The site on this JAB domain-containing protein posed a problem of mixed chemistry: a largely helical surface where hydrophobic side chains lay beside both basic and acidic ones. A binder had to cover the greasy part without burying unpaired charges. The binder here was a nanobody, and a script chose its substitutions. All structures were predicted and all binding outcomes were computed from them, so nothing was measured.

Target sequence: MWKQEAEKHFQGCKPAEGCGLLAEKDGKEFFWPCKNLASHLDVEITFAIDPLDYAACEDSGAEVLAVIHSHVEGGAEPSEADKKNCRIFMLDWYIYSIQDDNWHYMETELC

Starting nanobody: DVQLQASGGGSVQAGGSLRLSCVASQNISSFEAMGWYRQVPGSQRERVALILGDFTFYAGSVEGRFTISRDNAKNSIYLQMNNLKPEDSAVYYCRAAGDEAYWGQGTQVTVSS

Predicted starting complex, target first:
């Protein structure tokens, strides 16, 4: 299950927010772990998916369905920055709260 | 509101090149992201290329063949499309995004085999 794979990755990324992609190939959904480059970006972006990880996912023949990232502290509710990133990427978005052990889903149309 | 005008489409044989342009009616430096998308009839619009700050993202199908660029002085973004393939045929749209998002008019690209 892709959620369990994502949660494992996010635990390994602590204390930083982790990220990755929800992808599909041959009718199966799976989690594609990505590096979070936020430490190298402007403050308005709380995380940034490494473009090389994104490209590698598509090069594998998979279709990217959504972006996934974690909140270490606080709940799974999207921040204003999360909503902006959803709008920028035009992809559905999942947020996992490590603290609360729950998920939030945002459709790109709602961003 | 912001107006985006895309141009540069046309017909070309496979292996050829085209350069798309998108001109904004306002200063594009205020947008965090600029991008190109494409759509074939009956399908959803798909992302082709995105500039976000210093980063660029490309669809895997165009990686290494297409280059997105941004010229703030001319309020423009471009898509250089090299080694074009029939599957690149689509209507191409530019988009600007930040606190709000805006779409340009499409420009048709047709690649014949």
């Amino acid at each position: 299950m892709w959620k369990q794979e994502a949660e494992k990755h996010f635990q390994g990324c602590k204390p930083a927010e982790g990220c990755g992609l929800l992808a599909e190939k041959d009718g199966k959904e799976f989690f594609w772990p990505c590096k979070n480059l936020a430490s190298h970006l402007d403050v308005e972006i709380t995380f940034a998916i490494d473009p090389l990880d994104y490209a590698a996912c598509e090069d594998s023949g998979a279709e990217v369905l959504a972006v996934i990232h974690s909140h270490v502290e606080g709940g799974a509710e999207p921040s204003e920055a999360d909503k902006k990133n959803c709008r920028i990427f035009m992809l559905d978005w999942y947020i996992y709260s490590i603290q609360d052990d729950n998920w939030h889903y945002m459709e790109t149309e709602l961003c | 509101d912001v107006q985006l005008q895309a141009s540069g489409g046309g017909s070309v044989q496979a292996g050829g090149s085209l350069r798309l342009s998108c001109v904004a009616s306002q200063n594009i430096s205020s947008f965090e992201a600029m991008g190109w998308y494409r759509q074939v009839p009956g399908s959803q619009r798909e992302r082709v290329a995105l500039i976000l700050g210093d980063f660029t993202f490309y669809a895997g199908s165009v990686e290494g063949r297409f280059t997105i660029s941004r010229d703030n002085a001319k309020n423009s973004i471009y898509l250089q499309m090299n080694n074009l393939k029939p599957e690149d045929s689509a209507v191409y749209y530019c988009r600007a995004a930040g606190d709000e998002a805006y779409w340009g008019q499409g420009t048709q690209v047709t690649v014949s085999s």

Numbering is sequential along each chain and follows no antibody scheme. In the starting model, the nanobody's CDR2 residues Leu50, Leu52, Phe55 and Phe57 covered target Leu37, Pro51, Tyr54, Ile88 and Phe89, while framework Tyr37 and Trp103 met target Met90. Binder Arg95 hydrogen-bonded to the target backbone, and binder Glu32 and Asp99 paired with target Lys84. This was the first working design, meaning the best so far, from which each new design was made.

## Design 1

Carrying Glu32 to Asp in CDR1, with Leu52 to Trp and Phe57 to Lys in CDR2, the modelled complex appeared less stable than the working design. No reliable pose emerged. Leu52 had rested on target Ile88 and Phe89, and Phe57 on target Pro51, Tyr54 and Phe89, so extra bulk and a charge may both have suited this hydrophobic patch poorly.

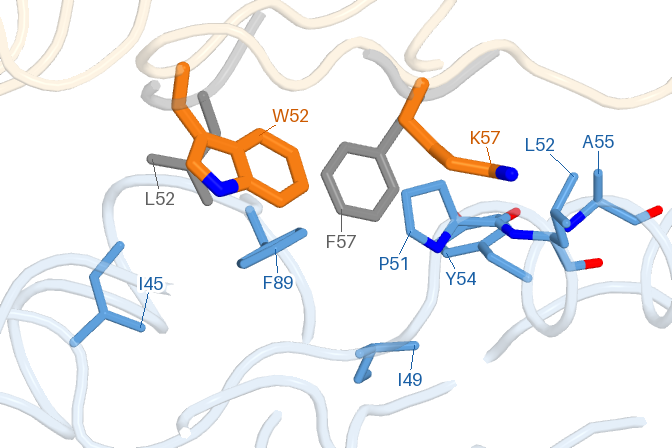
Phe57 to Lys and Leu52 to Trp laid onto the earlier pose, with old side chains gray, new ones orange, and target residues including Pro51, Tyr54 and Phe89 blue. Throughout, dashed lines are the polar contacts of just the one model drawn; the discussion ignores those that don't recur across predictions.

## Design 2

For Phe57 to Met, with Arg95 to Glu and Asp99 to Trp in CDR3, the predicted binding verdict was strongly unfavorable. The nanobody could not be placed with confidence. Glutamate cannot donate the hydrogen bonds that Arg95 had made to the backbone of target Arg87 and Ile88, and tryptophan cannot form Asp99's salt bridge to target Lys84. Either could have mattered, as could the missing ring at 57.

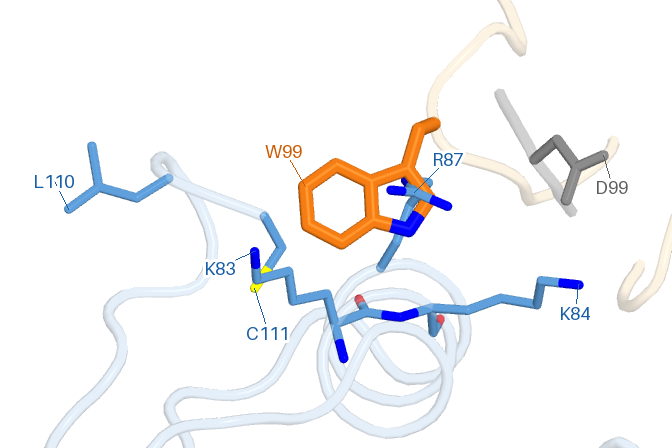
Asp99 to Trp laid onto the earlier pose, near target Lys83, Lys84 and Arg87.

## Design 3

After Leu52 to Ser and Phe57 to Tyr, the binder was predicted to show a large loss in affinity relative to the working design. Its pose was uncertain. Tyrosine preserved the aromatic ring, whereas small, polar serine could hardly replace leucine against target Ile88 and Phe89, making position 52 the likelier cause.

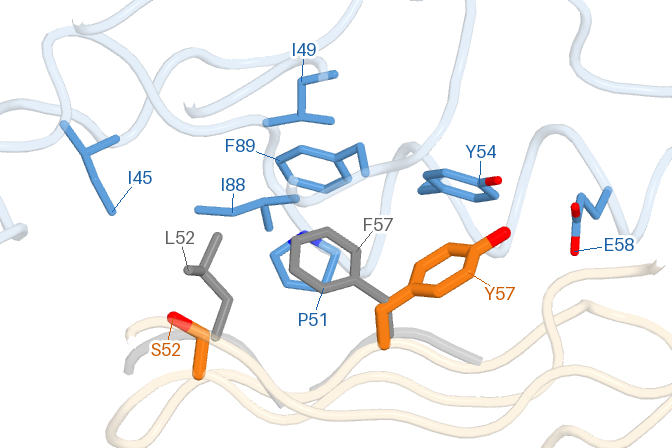
Phe57 to Tyr and Leu52 to Ser laid onto the earlier pose, with target Pro51, Tyr54, Ile88 and Phe89.

## Design 4

With Phe57 to Gly, Tyr58 to Phe and Asp99 to Ser, predicted engagement with the target faded sharply. No dependable pose was found. Binder Tyr58 had only grazed target Glu58, so stripping the ring from 57 or the charge from 99 seemed the more plausible explanation.

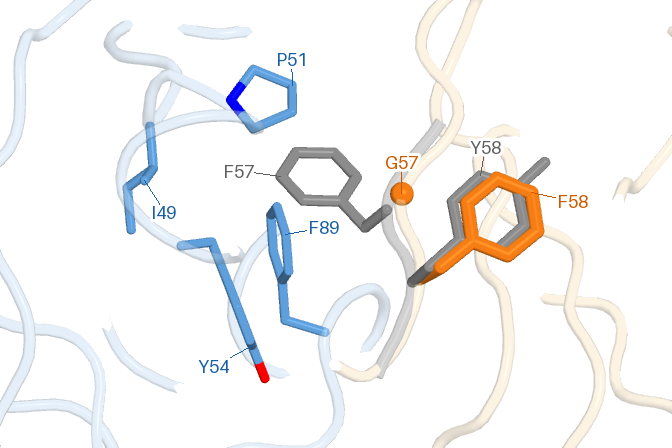
Phe57 to Gly and Tyr58 to Phe laid onto the earlier pose, with target Pro51, Tyr54 and Phe89.

## Design 5

Judged against the working design, Gly98 to Asn in CDR3 conferred greatly diminished predicted binding. The glycine backbone had hydrogen-bonded to target Arg87, and the variant gave no trustworthy pose to compare. Glycine allows backbone angles that other residues resist, so the loop may have needed that freedom.

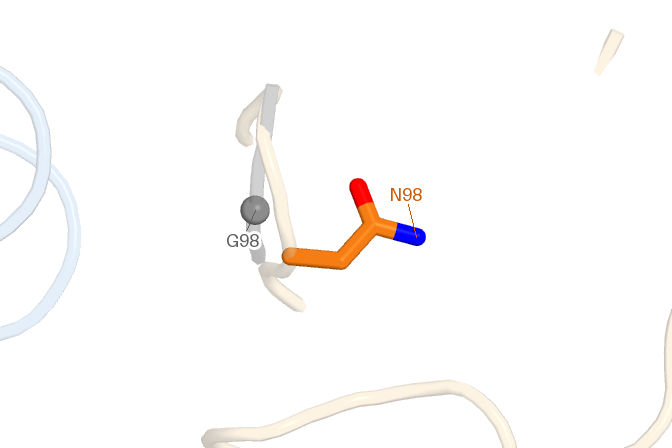
Gly98 to Asn, with no target residue near enough to draw.

## Design 6

Carrying Glu32 to Asp, Thr56 to Asp and Phe57 to Tyr, the modelled complex appeared far more stable than the working design, and this variant took its place. Tyr57 kept the ring's contacts with target Pro51, Tyr54 and Phe89, and also reached Ile49, packing against it and hydrogen-bonding to its backbone. Asp32 retained the salt bridge to target Lys84 and touched Ile88, while binder Phe55 gained contact with target Ala48. Position 56 in CDR2 still only brushed target Pro51.

A hydroxyl that satisfied a backbone group without sacrificing packing offered an attractive explanation, although no substitution was isolated. Asp32 and Tyr57 had each appeared in a poorer design, where their companions may have masked any benefit.

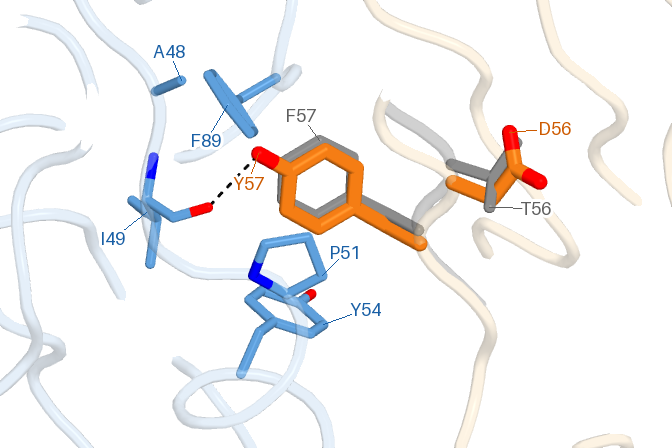
Phe57 to Tyr and Thr56 to Asp, with target Ala48, Ile49, Pro51, Tyr54 and Phe89.

## Design 7

For Ala59 to Tyr in CDR2, the predicted binding verdict was favorable. Alanine had scarcely reached target Glu58, whereas the larger ring lay against target Tyr54, a contact that binder Tyr57 gave up. Framework Arg47 also gained a hydrogen bond to the backbone of target Met90. The benefit may have come from aromatic packing or from this rearrangement, and Tyr59 joined the working design.

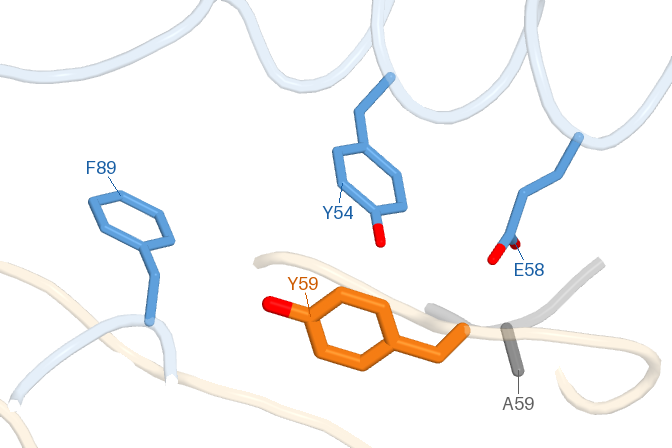
Ala59 to Tyr, with target Tyr54, Glu58 and Phe89.

## Design 8

After Gly98 to Gln and Ala101 to Lys in CDR3, the binder showed a large loss in predicted affinity. Both original residues had contacted target Arg87, and the new arrangement could not be established. Lysine may have been repelled by that arginine, but the earlier result at 98 suggested that losing glycine could have been enough.

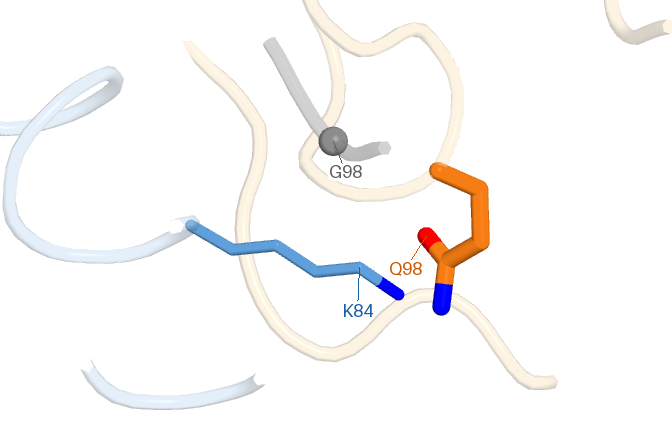
Gly98 to Gln, with target Lys84.

## Design 9

With Tyr59 to Arg, Arg95 to Thr and Asp99 to Leu, modelled engagement with the target fell steeply. Arg59 lost the packing on target Tyr54 and only skimmed Glu58, despite their opposite charges. The short Thr95 held neither the backbone of target Arg87 nor Met90, and Leu99 gave up the salt bridge to target Lys84. New contacts elsewhere, including a hydrogen bond from binder Tyr37 to the backbone of target Ile88, apparently did not compensate.

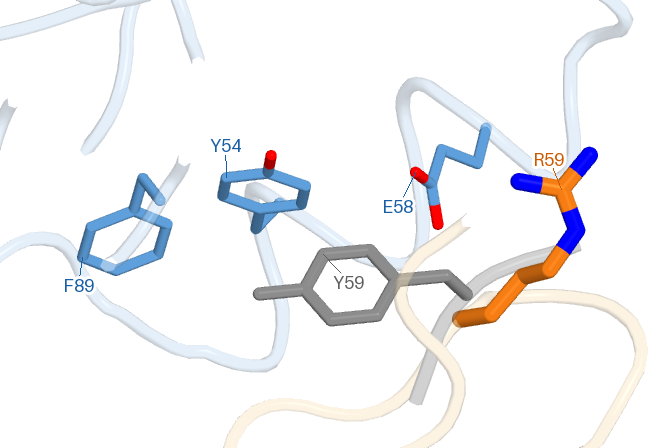
Tyr59 to Arg, with target Tyr54, Glu58 and Phe89.

## Design 10

Judged against the working design, Ala101 to Asp conferred essentially no change in predicted binding. Aspartate stayed against target Arg87 and added a salt bridge to it, while contact with target Ile88 passed from binder Asp32 and Leu52 to Leu50. The ion pair may have repaid little more than the cost of shedding water. The working design stayed as it was.

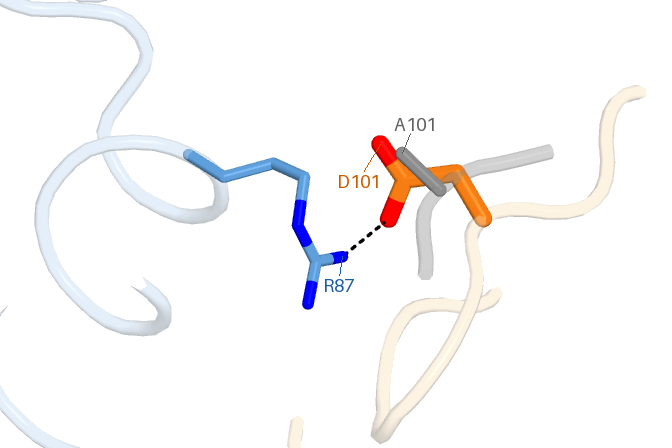
Ala101 to Asp, with target Arg87.

## Design 11

Carrying Tyr57 to Trp and Tyr59 to Asn, the modelled complex appeared far less stable than the working design. Trp57 covered target Pro51, Tyr54 and Phe89 but lost both the packing and the backbone hydrogen bond at Ile49. Asn59 made no lasting contact, and binder Phe55 left target Leu37. A larger ring seemed no substitute for a well-placed hydroxyl, though the change at 59 may have contributed.

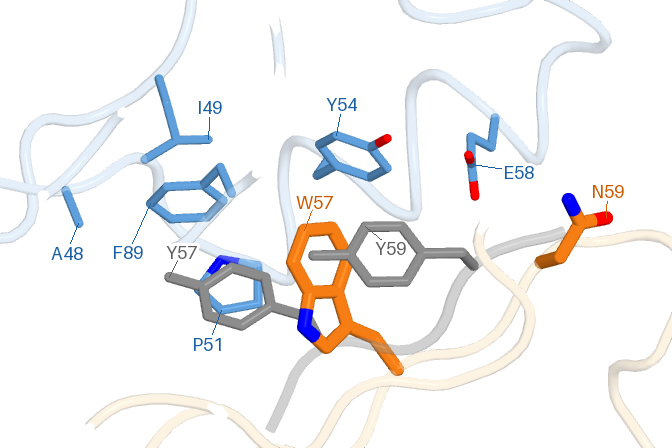
Tyr57 to Trp and Tyr59 to Asn, with target Ile49, Pro51, Tyr54 and Phe89.

## Design 12

For Gly53 to Leu and Tyr58 to Arg in CDR2, with Ala97 to Glu in CDR3, the computed binding verdict was unfavorable. Glu97 kept contact with target Ile88 and formed a salt bridge to Arg87, but Leu53 found no steady partner and Arg58 only grazed target Pro51. The pose shifted, and binder Leu52 came away from target Ile45 and Ile88. Disturbed packing may have outweighed the new charge pair.

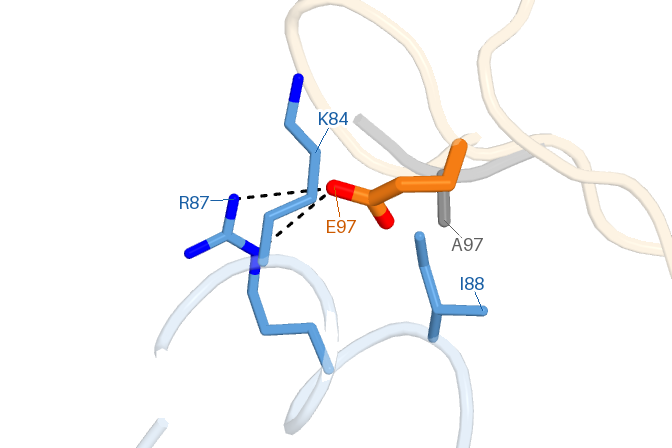
Ala97 to Glu, with target Lys84, Arg87 and Ile88.

## Design 13

After Arg95 to His, the binder was expected to show a large loss in affinity. Arginine had hydrogen-bonded to the backbone of target Arg87 and lain against Met90, while histidine hardly reached either. Made alone, this substitution suggested that the site needed arginine's combination of a long stalk for packing and hydrogen-bond donors at its tip, consistent with the designs carrying glutamate or threonine there.

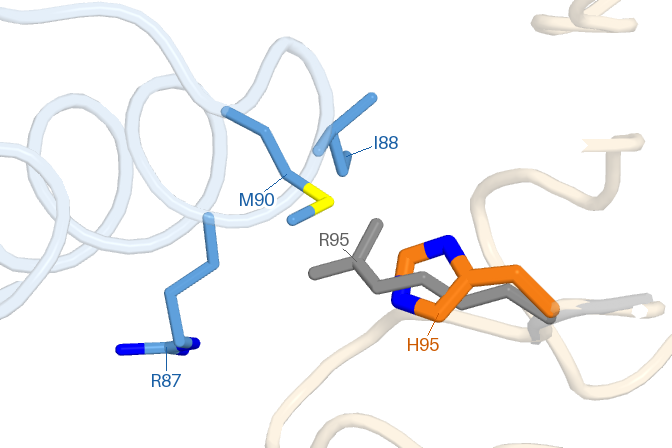
Arg95 to His, with target Arg87, Ile88 and Met90.

## Design 14

With Tyr59 to Ala and Ala101 to Asp, predicted engagement with the target intensified, and this became the working design. Restoring alanine removed that position's contact with target Tyr54, but binder Arg47 now packed there and formed a salt bridge to target Glu58, leaving Met90 and Leu91. Asp101 had no consistent target contact.

The effects were not additive. Tyr59 had been preferred when 101 was alanine, and Asp101 had been neutral beside Tyr59, yet with Asp101 present the predictions preferred Ala59. The smaller residue may have made room for Arg47, but the contacts did not explain the dependence on 101.

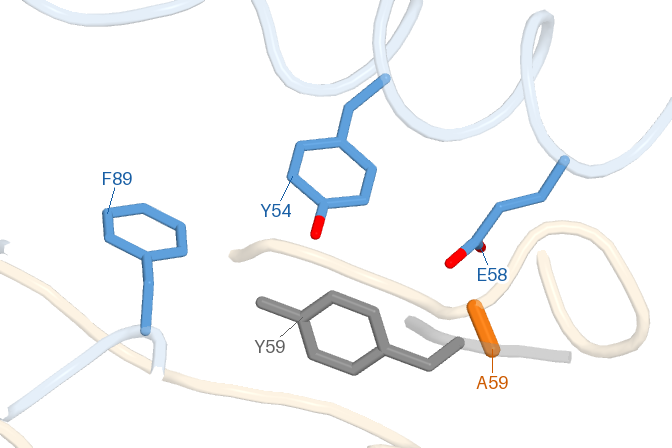
Tyr59 to Ala, with target Tyr54, Glu58 and Phe89.

## Design 15

Judged against the working design, Asp32 to Trp and Leu50 to Phe conferred much weaker predicted binding. Both larger residues added contact with target Ile88, but Trp32 could only lie against target Lys84, without the salt bridge. Binder Leu52 lost its packing on Ile88, and Arg95 its hydrogen bond to that residue's backbone. The extra bulk may have displaced interactions worth more than those it supplied.

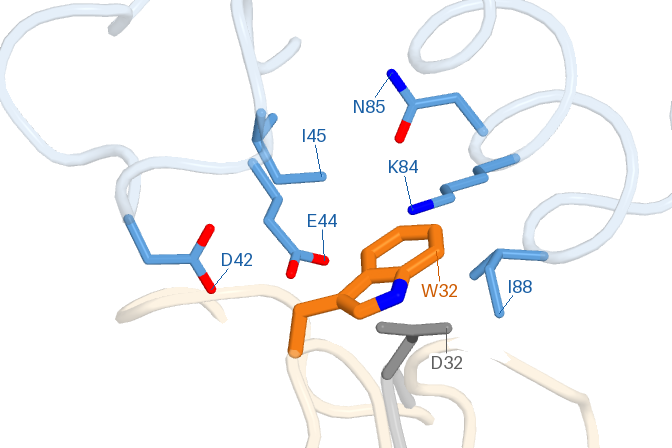
Asp32 to Trp, with target Lys84, Asn85 and Ile88.

## Design 16

Carrying Asp56 to Val, the modelled complex appeared about as stable as the working design, which was retained. Either residue only brushed target Pro51. This suggested that the charge at 56 mattered little, and that the gain in design 6 owed more to the other substitutions.

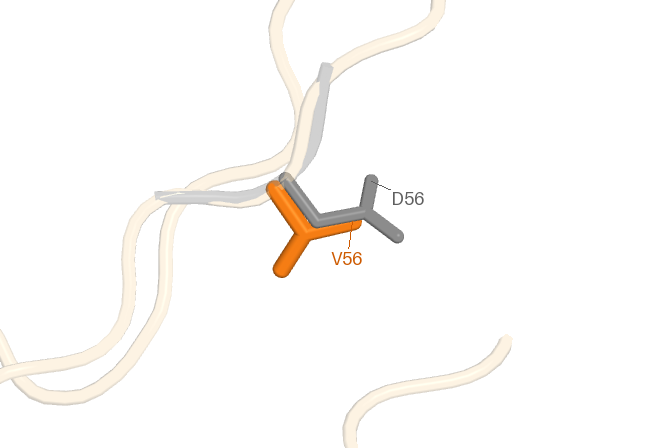
Asp56 to Val, with no target residue near enough to draw.

## The resulting nanobody

Design 14 was the best overall, with a confidently modelled interface and far better predicted binding than the start. It carried Glu32 to Asp, Thr56 to Asp, Phe57 to Tyr and Ala101 to Asp.

Final sequence: DVQLQASGGGSVQAGGSLRLSCVASQNISSFDAMGWYRQVPGSQRERVALILGDFDYYAGSVEGRFTISRDNAKNSIYLQMNNLKPEDSAVYYCRAAGDEDYWGQGTQVTVSS

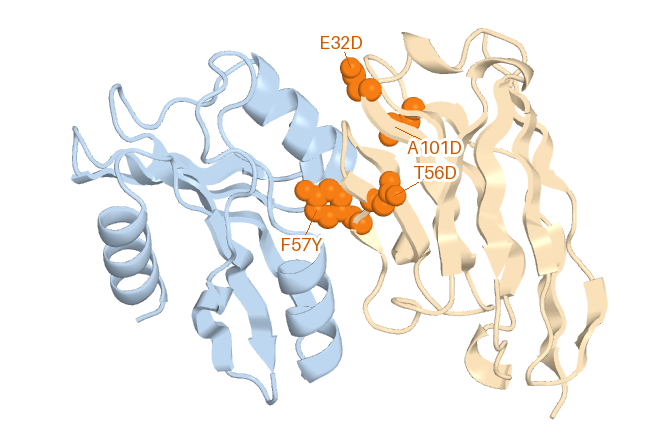
The whole final complex, with the target pale blue, the binder pale orange and side chains that differ from the start as orange spheres.

## What the predictions favored

The predictions favored a hydrophobic CDR2 face, with Leu50 and Leu52 over target Ile88 and Phe89, Phe55 near Pro51, and a tyrosine at 57 that both packed and bonded to the backbone of target Ile49. Arginine at 95 and glycine at 98 had the most direct support, since replacing either alone was very costly. Framework Tyr37 and Trp103 covered target Met90, while an acid at binder 32 paired with target Lys84 and binder Arg47 with target Glu58.

Position 56 tolerated either aspartate or valine, and 59 and 101 were best judged together. The predictions disfavored designs that replaced Leu52, removed the ring at 57 or the acid at 99, or put tryptophan at 32 or 57, although all of these came with other substitutions. Designs that added a salt bridge to target Arg87 brought no predicted gain, so preserving close packing and hydrogen bonds to the target backbone appeared to matter more than adding charge pairs or bulk.